Fitting a minibinder to a DUF1871 protein

The surface covered by the binder was a largely helical face of a DUF1871 family protein from Niallia taxi. It offered an exposed tyrosine and phenylalanine, with acidic side chains and lysines scattered around them. The binder, 92 residues long, lay across this face with its first and third helices. All the structures and outcomes here came from computation, and none was measured in an assay.

The target sequence: MDNQEVNVELVMLLDEWDPFKIGKGNYDTEIADCVYAVHKIDNVEELAAKIQKIYEFSFEETIPMENCLSISAKLLLTKESGSCAL

The starting binder: SLQAVLDKLQELKSDMQEVKSQMKPEDKGKAQEQIDEAQVYINQTEEAIAIEKANPGDGEVAAILEPIKNELRDPARMLQLALFLLYLIAHQ

Backbone model:
């Protein structure tokens, strides 16, 4: 899977996530920042903390860390499958 | 808070400067335009923080600064999108 296909899958996962249940298409700027972060962070806990901060900045509401850890693990699994054929 | 806005803008500027360093010369201007825009918002946020600090506990000042904080959050969010688009350009 090439890098653009990985990025598309990351966006789709995040857009489907909808952590505040306000509907798809309301998170474009946060999704962009999260996808950038996925390329910079390889640790599931560190990425989860970053995701929590990104959404908290925009919406002034803290997503529970359990939920951030779940999406972080999915994002990192997707990146790893795309970056290495092994 | 205004400090949270400043911290976010400074982080975005730093990340865009890093992405700019990875770009082809013909593309660096795109990154510099966004970096310059971030700096404008950084300067505005710093001014707002200075006013807040000069007037501690002043409810009228706090009421004036609250909408300014919200107005600064929106461009910070848009710069998140700009950062990712610059990243895509640098790694195309």

In the binder's first helix, Lys8, Glu11 and Glu18 formed salt bridges with the target's Asp33, Lys50 and Lys40, respectively. In its third helix, Lys69 and Arg73 paired with target Glu60, and Arg77 with target Glu30. Binder Ala76 rested on the target's Phe57, while binder Leu83, Phe84 and Tyr87 gathered around the target's Tyr36.

Every swap was made in the binder, and each trial was compared with the reference, the best design up to that point. Swaps came in pairs, so their individual effects could only be inferred.

In the first trial, where alanine 76 went to leucine and tyrosine 87 to leucine, predicted affinity fell sharply. Ala76 had sat against the target's Phe57, and Tyr87 against its Tyr36 and His39. The variant could not be placed reliably on the target. Leucine may have crowded the first site, or failed to replace a broad ring at the second.

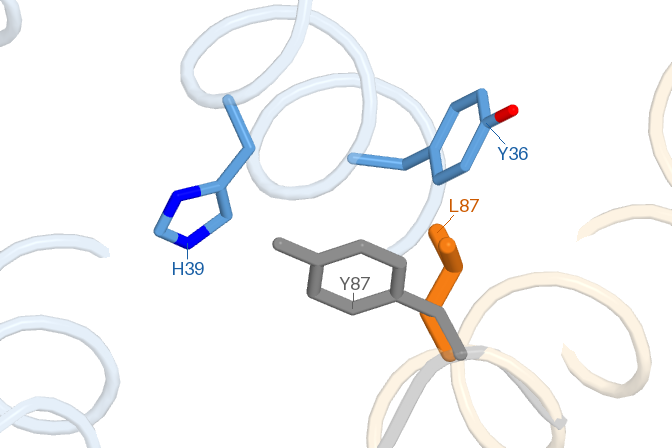
Tyrosine 87 to leucine, overlaid on the earlier pose, with the old side chain gray, the new one orange and target Tyr36 and His39 blue. Throughout, dashed lines are the polar contacts of just the one model drawn; the text follows the consensus of the predictions, so the two can differ.

Changing lysine 8 to arginine and glutamine 80 to aspartate made the binder far less sticky in the model. Both original residues had contacted the target's Asp33, and the variant had no dependable pose. Arginine kept the positive charge, but aspartate would have put one acid beside another, making repulsion a plausible cause.

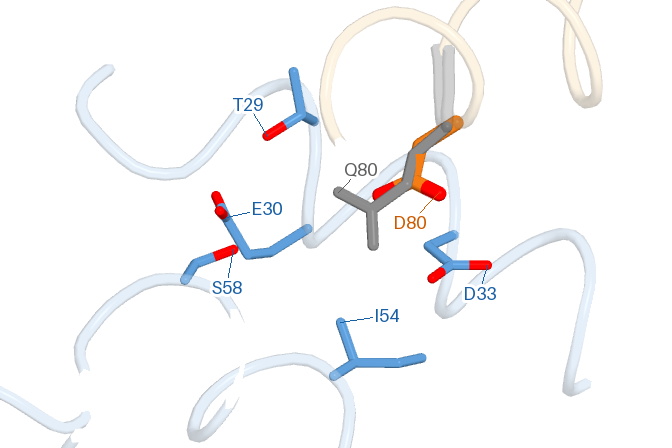
Glutamine 80 to aspartate, with target Thr29, Glu30 and Asp33.

Next came arginine 77 to isoleucine with leucine 83 to valine, and predicted binding was down against the reference. Ile77 lay against target Thr29, Phe57 and Ser58, but could make neither the arginine's salt bridge to Glu30 nor its hydrogen bond to Ser58. Val83 still reached target Tyr36. New contacts, from binder Arg73 to the Ser58 backbone and binder Met78 to Thr29, apparently did not compensate.

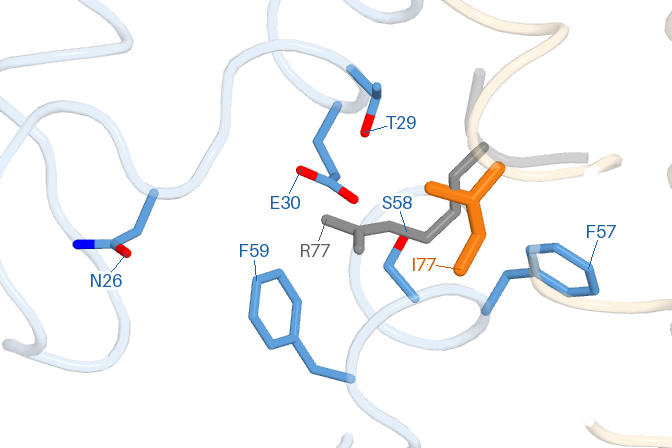
Arginine 77 to isoleucine, with target Thr29, Glu30, Phe57 and Ser58.

The variant with arginine 73 to tyrosine and glutamine 80 to tyrosine was predicted to associate much less readily. No credible complex emerged. Arg73 had both leaned on the target's Phe57 and paired with its Glu60, and tyrosine could not supply that charge. The other new ring may have been too large for the space beside target Asp33.

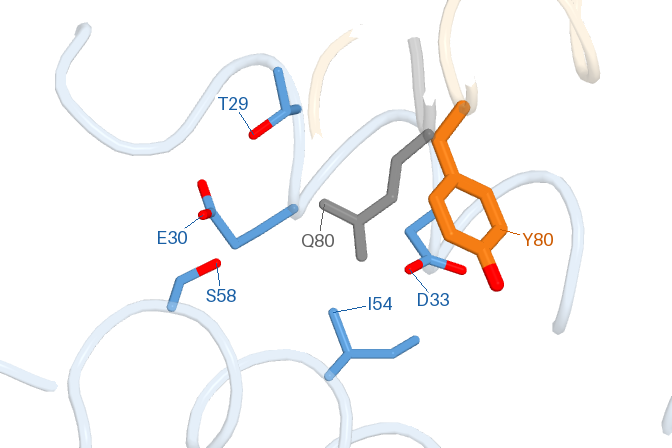
Glutamine 80 to tyrosine, with target Thr29, Asp33 and Ile54.

Swapping valine 5 to glutamine and glutamine 80 to phenylalanine left a much weaker predicted binder. Val5 had only grazed the target's Phe57, whereas Gln80 had rested on its Asp33. The pose was again uncertain. I suspected the ring at 80, since it would have covered a carboxylate without offering a hydrogen bond.

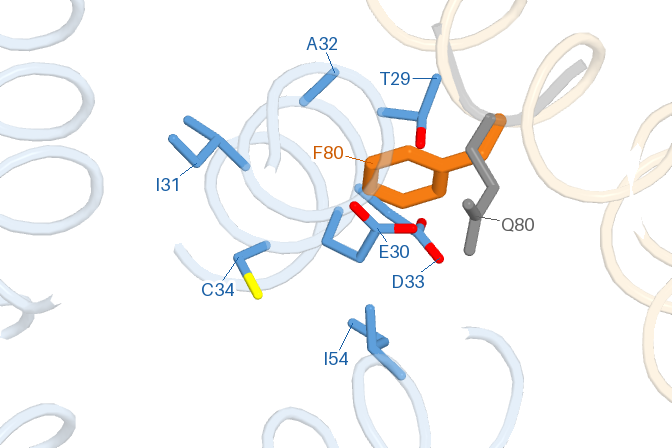
Glutamine 80 to phenylalanine, overlaid on the earlier pose, near target Thr29, Ala32 and Asp33.

With leucine 81 to asparagine and leucine 83 to alanine, computed affinity dropped steeply. Leu81 had brushed the target's Thr29 and Ala32, and Asn81 settled against Thr29. Ala83, however, lost the leucine's hold on target Tyr36. A methyl group was probably too short to cover that ring, though the polar residue at 81 may also have cost something.

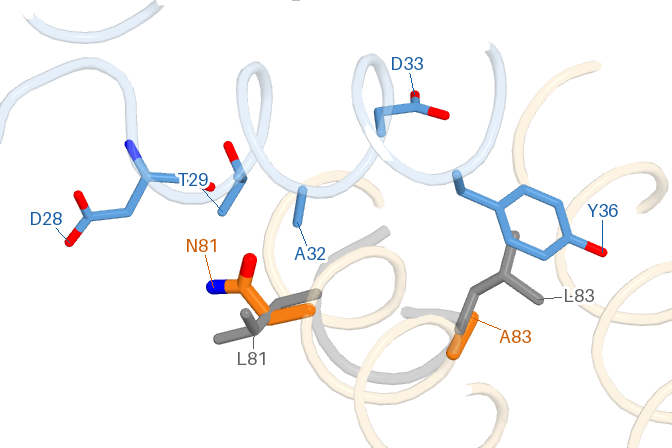
Leucine 81 to asparagine and leucine 83 to alanine, with target Thr29, Ala32 and Tyr36.

Aspartate 15 to methionine and glutamine 80 to histidine rendered the binder much less sticky by prediction. Asp15 had lain against the target's Tyr36, and the variant found no convincing placement. Methionine can suit an aromatic neighbour, while histidine was another ring beside target Asp33, which added to my suspicion that position 80 had little room.

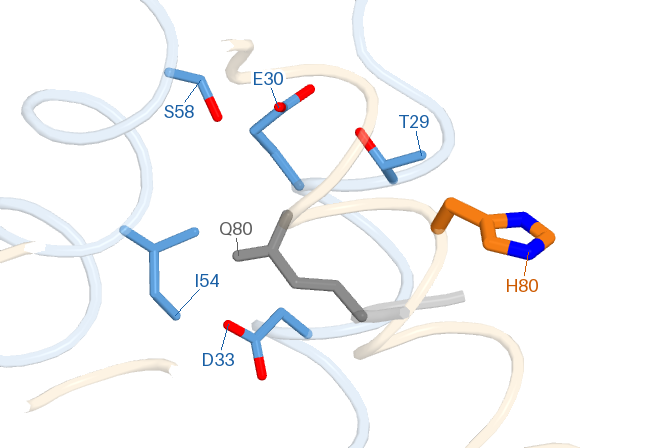
Glutamine 80 to histidine, overlaid on the earlier pose, with target Thr29, Glu30 and Asp33.

For aspartate 15 to glycine with lysine 69 to arginine, modelled binding was down. Glycine retained only a faint contact with the target's Tyr36, and it also tends to loosen helices. Arg69 hardly reached target Glu60, where lysine had made a salt bridge. Keeping the charge had not been enough to keep the pairing.

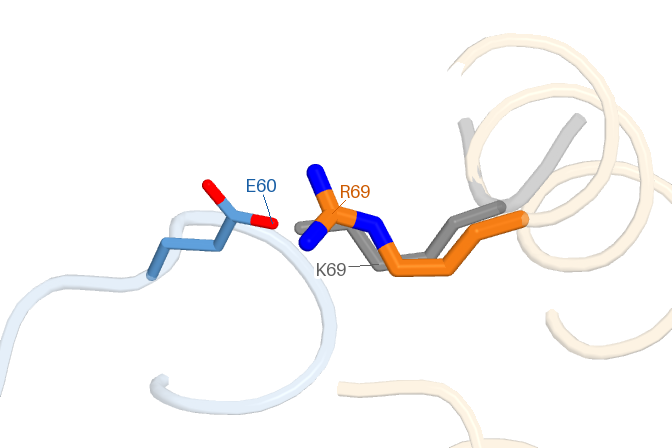
Lysine 69 to arginine, with target Glu60.

A binder carrying lysine 8 to histidine and arginine 77 to lysine was expected to associate less readily than the reference. His8 stayed on the target's Phe57 but gave up the salt bridge to Asp33. Lys77 kept target Thr29 and Glu30 but lost Ser58, perhaps for want of arginine's broad hydrogen-bonding tip. Elsewhere, binder Gln80 gained a hydrogen bond to Asp33, and binder Phe84 came off target Tyr36.

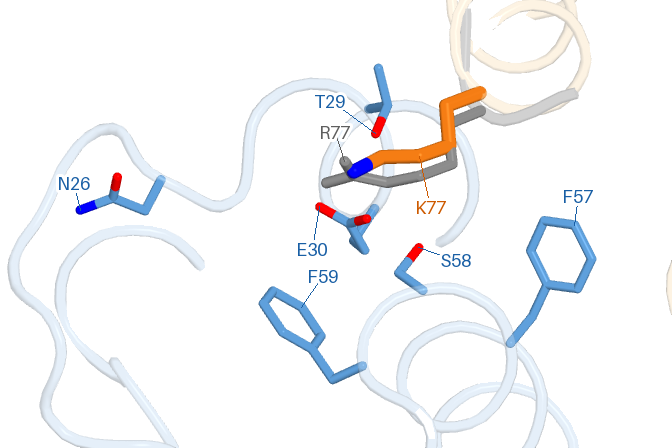
Arginine 77 to lysine, with target Thr29, Glu30 and Ser58.

Swapping lysine 69 to tyrosine and alanine 76 to isoleucine gave a weaker binder in the prediction. Tyr69 made a hydrogen bond to the target's Glu60 in place of the salt bridge. Ile76 still met target Phe57, but its bulk may have disturbed its neighbours: binder Arg73 left that ring, and binder Arg77 lost its hydrogen bond to target Ser58. New hydrogen bonds from Arg73 and Gln80 did not appear to make up the difference.

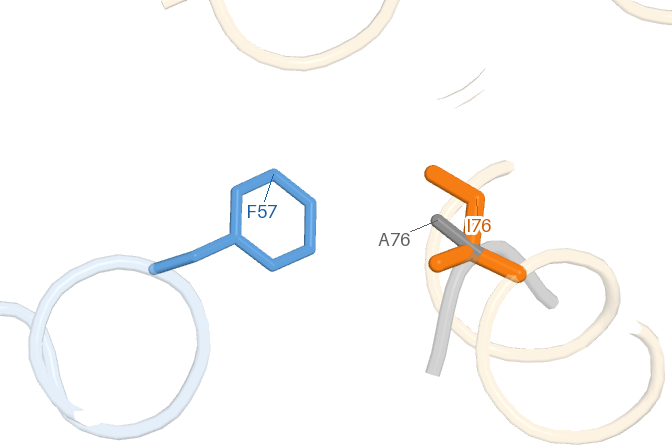
Alanine 76 to isoleucine, with target Phe57.

Where arginine 73 became tyrosine and leucine 83 became tyrosine, predicted affinity plunged. No trustworthy pose remained. The first swap removed the charge facing the target's Glu60, and the second put a larger, stiffer side chain where leucine had fitted against its Tyr36. Either could have been responsible.

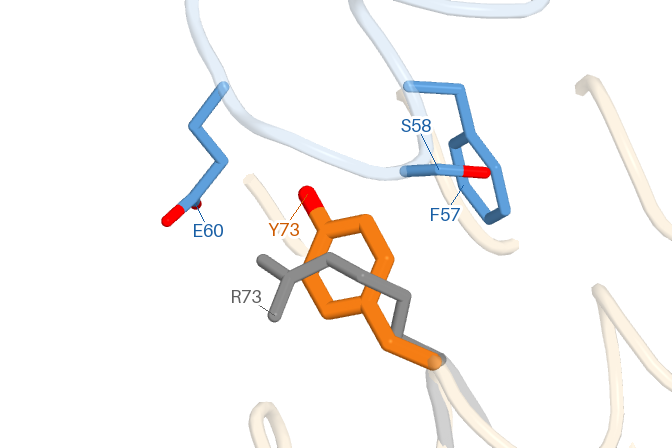
Arginine 73 to tyrosine, overlaid on the earlier pose, with target Phe57, Ser58 and Glu60.

Lysine 8 to histidine together with arginine 73 to tyrosine made the modelled binder far less sticky. The complex was unresolved, and the swaps had removed positive charges opposite the target's Asp33 and Glu60. His8 had appeared earlier in a variant that held its pose, whereas no Tyr73 variant had done so, which pointed toward position 73.

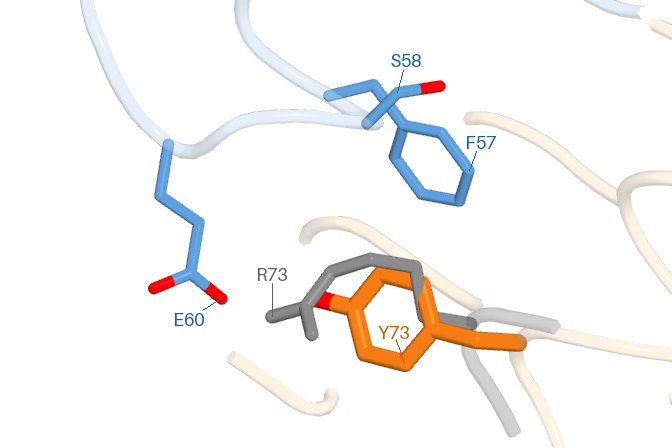
Arginine 73 to tyrosine, with target Phe57, Ser58 and Glu60.

Then came arginine 73 to lysine with leucine 81 to phenylalanine: predicted binding down. Lys73 preserved the salt bridge to the target's Glu60 and the packing on Phe57, and added a hydrogen bond to the Phe57 backbone. Phe81 pressed against target Ala32. The visible loss was binder Arg77's hydrogen bond to target Ser58, so the contacts explained this result only partly.

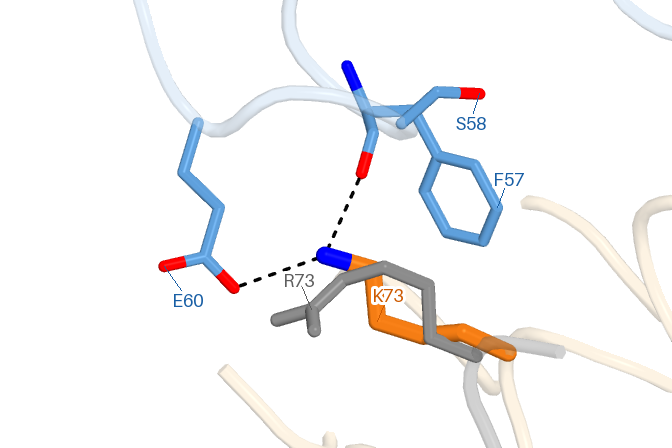
Arginine 73 to lysine, with target Phe57, Ser58 and Glu60.

The variant with glutamine 10 to glutamate and isoleucine 68 to valine was predicted to associate more readily than the reference. Neither position, in the first and third helices respectively, held a lasting contact with the target before or after. The contacts therefore offered no explanation, although an effect on the binder's own fold was possible. Both swaps were carried forward into a new reference.

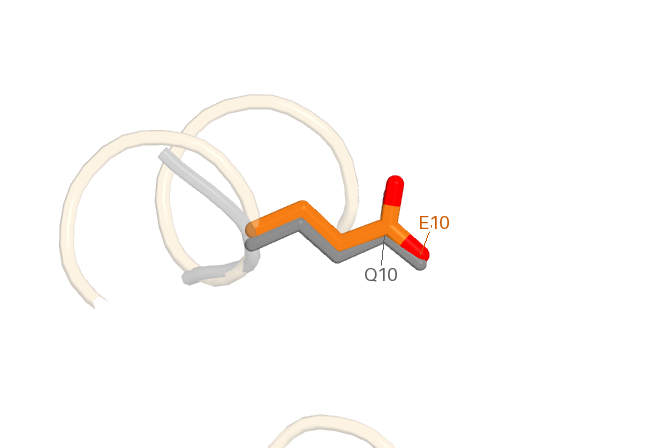
Glutamine 10 to glutamate, with no target residue near enough to be drawn.

Swapping arginine 73 to glutamate and arginine 77 to alanine left a far weaker predicted binder. These arginines had paired with the target's Glu60 and Glu30, and both had touched its Ser58. The variant had no reliable pose, plausibly because one salt bridge had been deleted and the other turned into a repulsion.

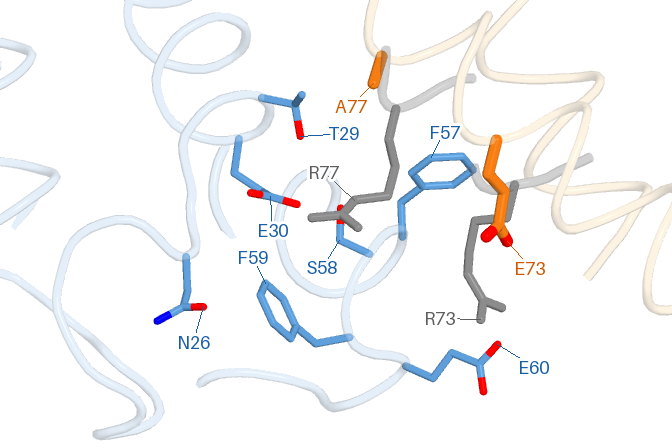
Arginine 73 to glutamate and arginine 77 to alanine, with target Glu30, Ser58 and Glu60.

With alanine 63 to lysine and glutamine 80 to alanine, predicted affinity climbed. Position 63 made no steady contact in either form. Ala80 still sat against the target's Asp33, and binder Arg77 gained a hydrogen bond to target Thr29. A small, helix-friendly residue may have let the surfaces settle together, consistent with the poor showing of rings and aspartate there, but Lys63 could have contributed too. This variant became the reference, keeping both swaps.

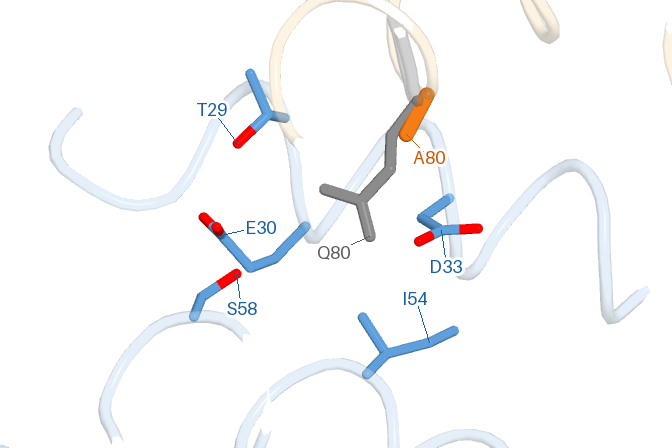
Glutamine 80 to alanine, with target Thr29, Glu30 and Asp33.

Serine 21 to glutamate and leucine 88 to isoleucine left the binder about as sticky as before in the model. Position 21 stayed clear of the target. Leu88 had skimmed the target's Asn7, while Ile88 leaned on its Gln4, and binder Phe84 lost contact with target Tyr36. These changes may have roughly cancelled, and the reference stood.

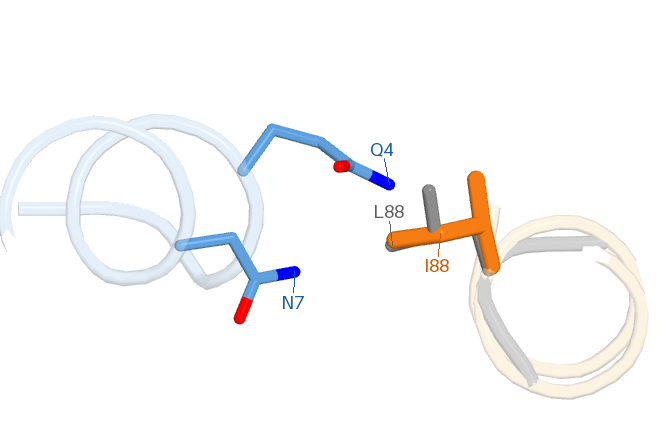
Leucine 88 to isoleucine, with target Gln4 and Asn7.

For lysine 8 to glutamate with tyrosine 87 to phenylalanine, computed binding was far down. Glu8 still lay on the target's Phe57, but now faced Asp33 with a like charge instead of a salt bridge. Phe87 kept the contacts with target Tyr36 and His39, though binder Val19 lost its contact with Tyr36. The charge reversal seemed the likelier cause.

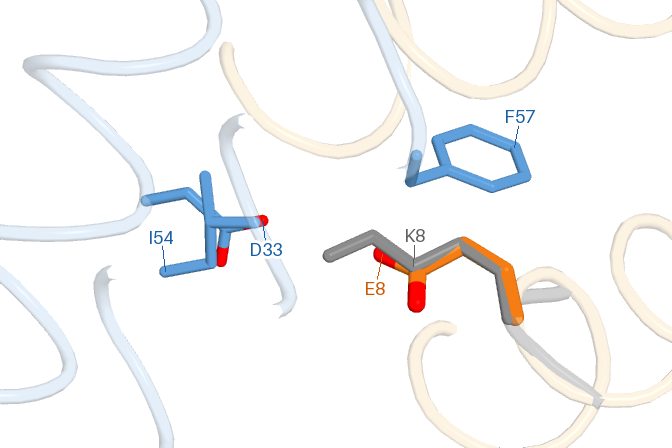
Lysine 8 to glutamate, with target Asp33, Ile54 and Phe57.

The variant bearing phenylalanine 84 to asparagine and tyrosine 87 to arginine was predicted to associate far less readily. Phe84 had spanned the target's Asn7, Ala32, Val35 and Tyr36, with Tyr87 alongside on Tyr36 and His39. No convincing pose survived, probably because polar and charged side chains could not replace this aromatic packing.

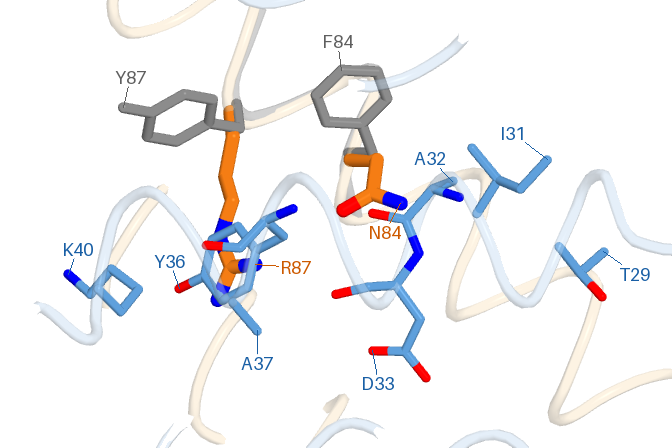
Phenylalanine 84 to asparagine and tyrosine 87 to arginine, overlaid on the earlier pose, with target Ala32, Asp33 and Tyr36.

The best design overall was thus the starting binder with Glu10, Lys63, Val68 and Ala80. It was predicted to bind better than the start, and its modelled interface was confident.

Its sequence: SLQAVLDKLEELKSDMQEVKSQMKPEDKGKAQEQIDEAQVYINQTEEAIAIEKANPGDGEVAKILEPVKNELRDPARMLALALFLLYLIAHQ

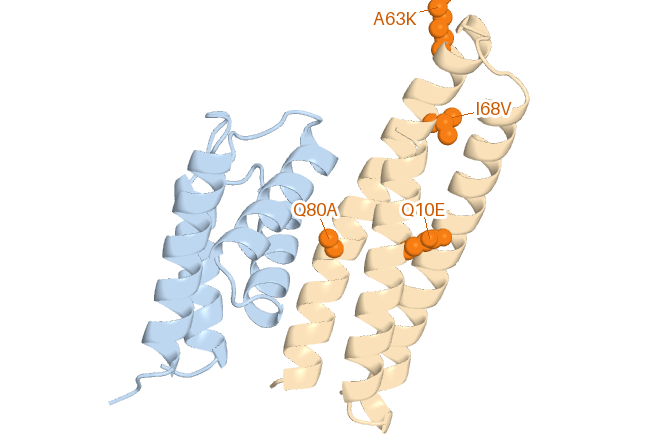
The final complex, with the target pale blue, the binder pale orange and the side chains that differ from the start as orange spheres.

So what did this target want? Around its Tyr36, the predictions favored a hydrophobic cluster on the binder: a leucine-sized side chain at 83 and aromatic rings at 84 and 87, with Asp15 and Val19 alongside. Toward its acids, they favored positive charges, namely Lys8 for Asp33, Lys69 and Arg73 for Glu60, and Arg77 for Glu30. Both arginines also lay on the target's Phe57 and made hydrogen bonds nearby, and variants that exchanged lysine and arginine all did worse, though always alongside another swap. Binder Glu11 and Glu18 paired with the target's lysines but were never varied.

Between these contacts, the predictions favored small residues, with alanine at 76 against target Phe57 and at 80 against target Asp33. They went against designs with bulk at those positions, acids facing the target's acids, tyrosine at 73, or less hydrophobic cover over the target's Tyr36.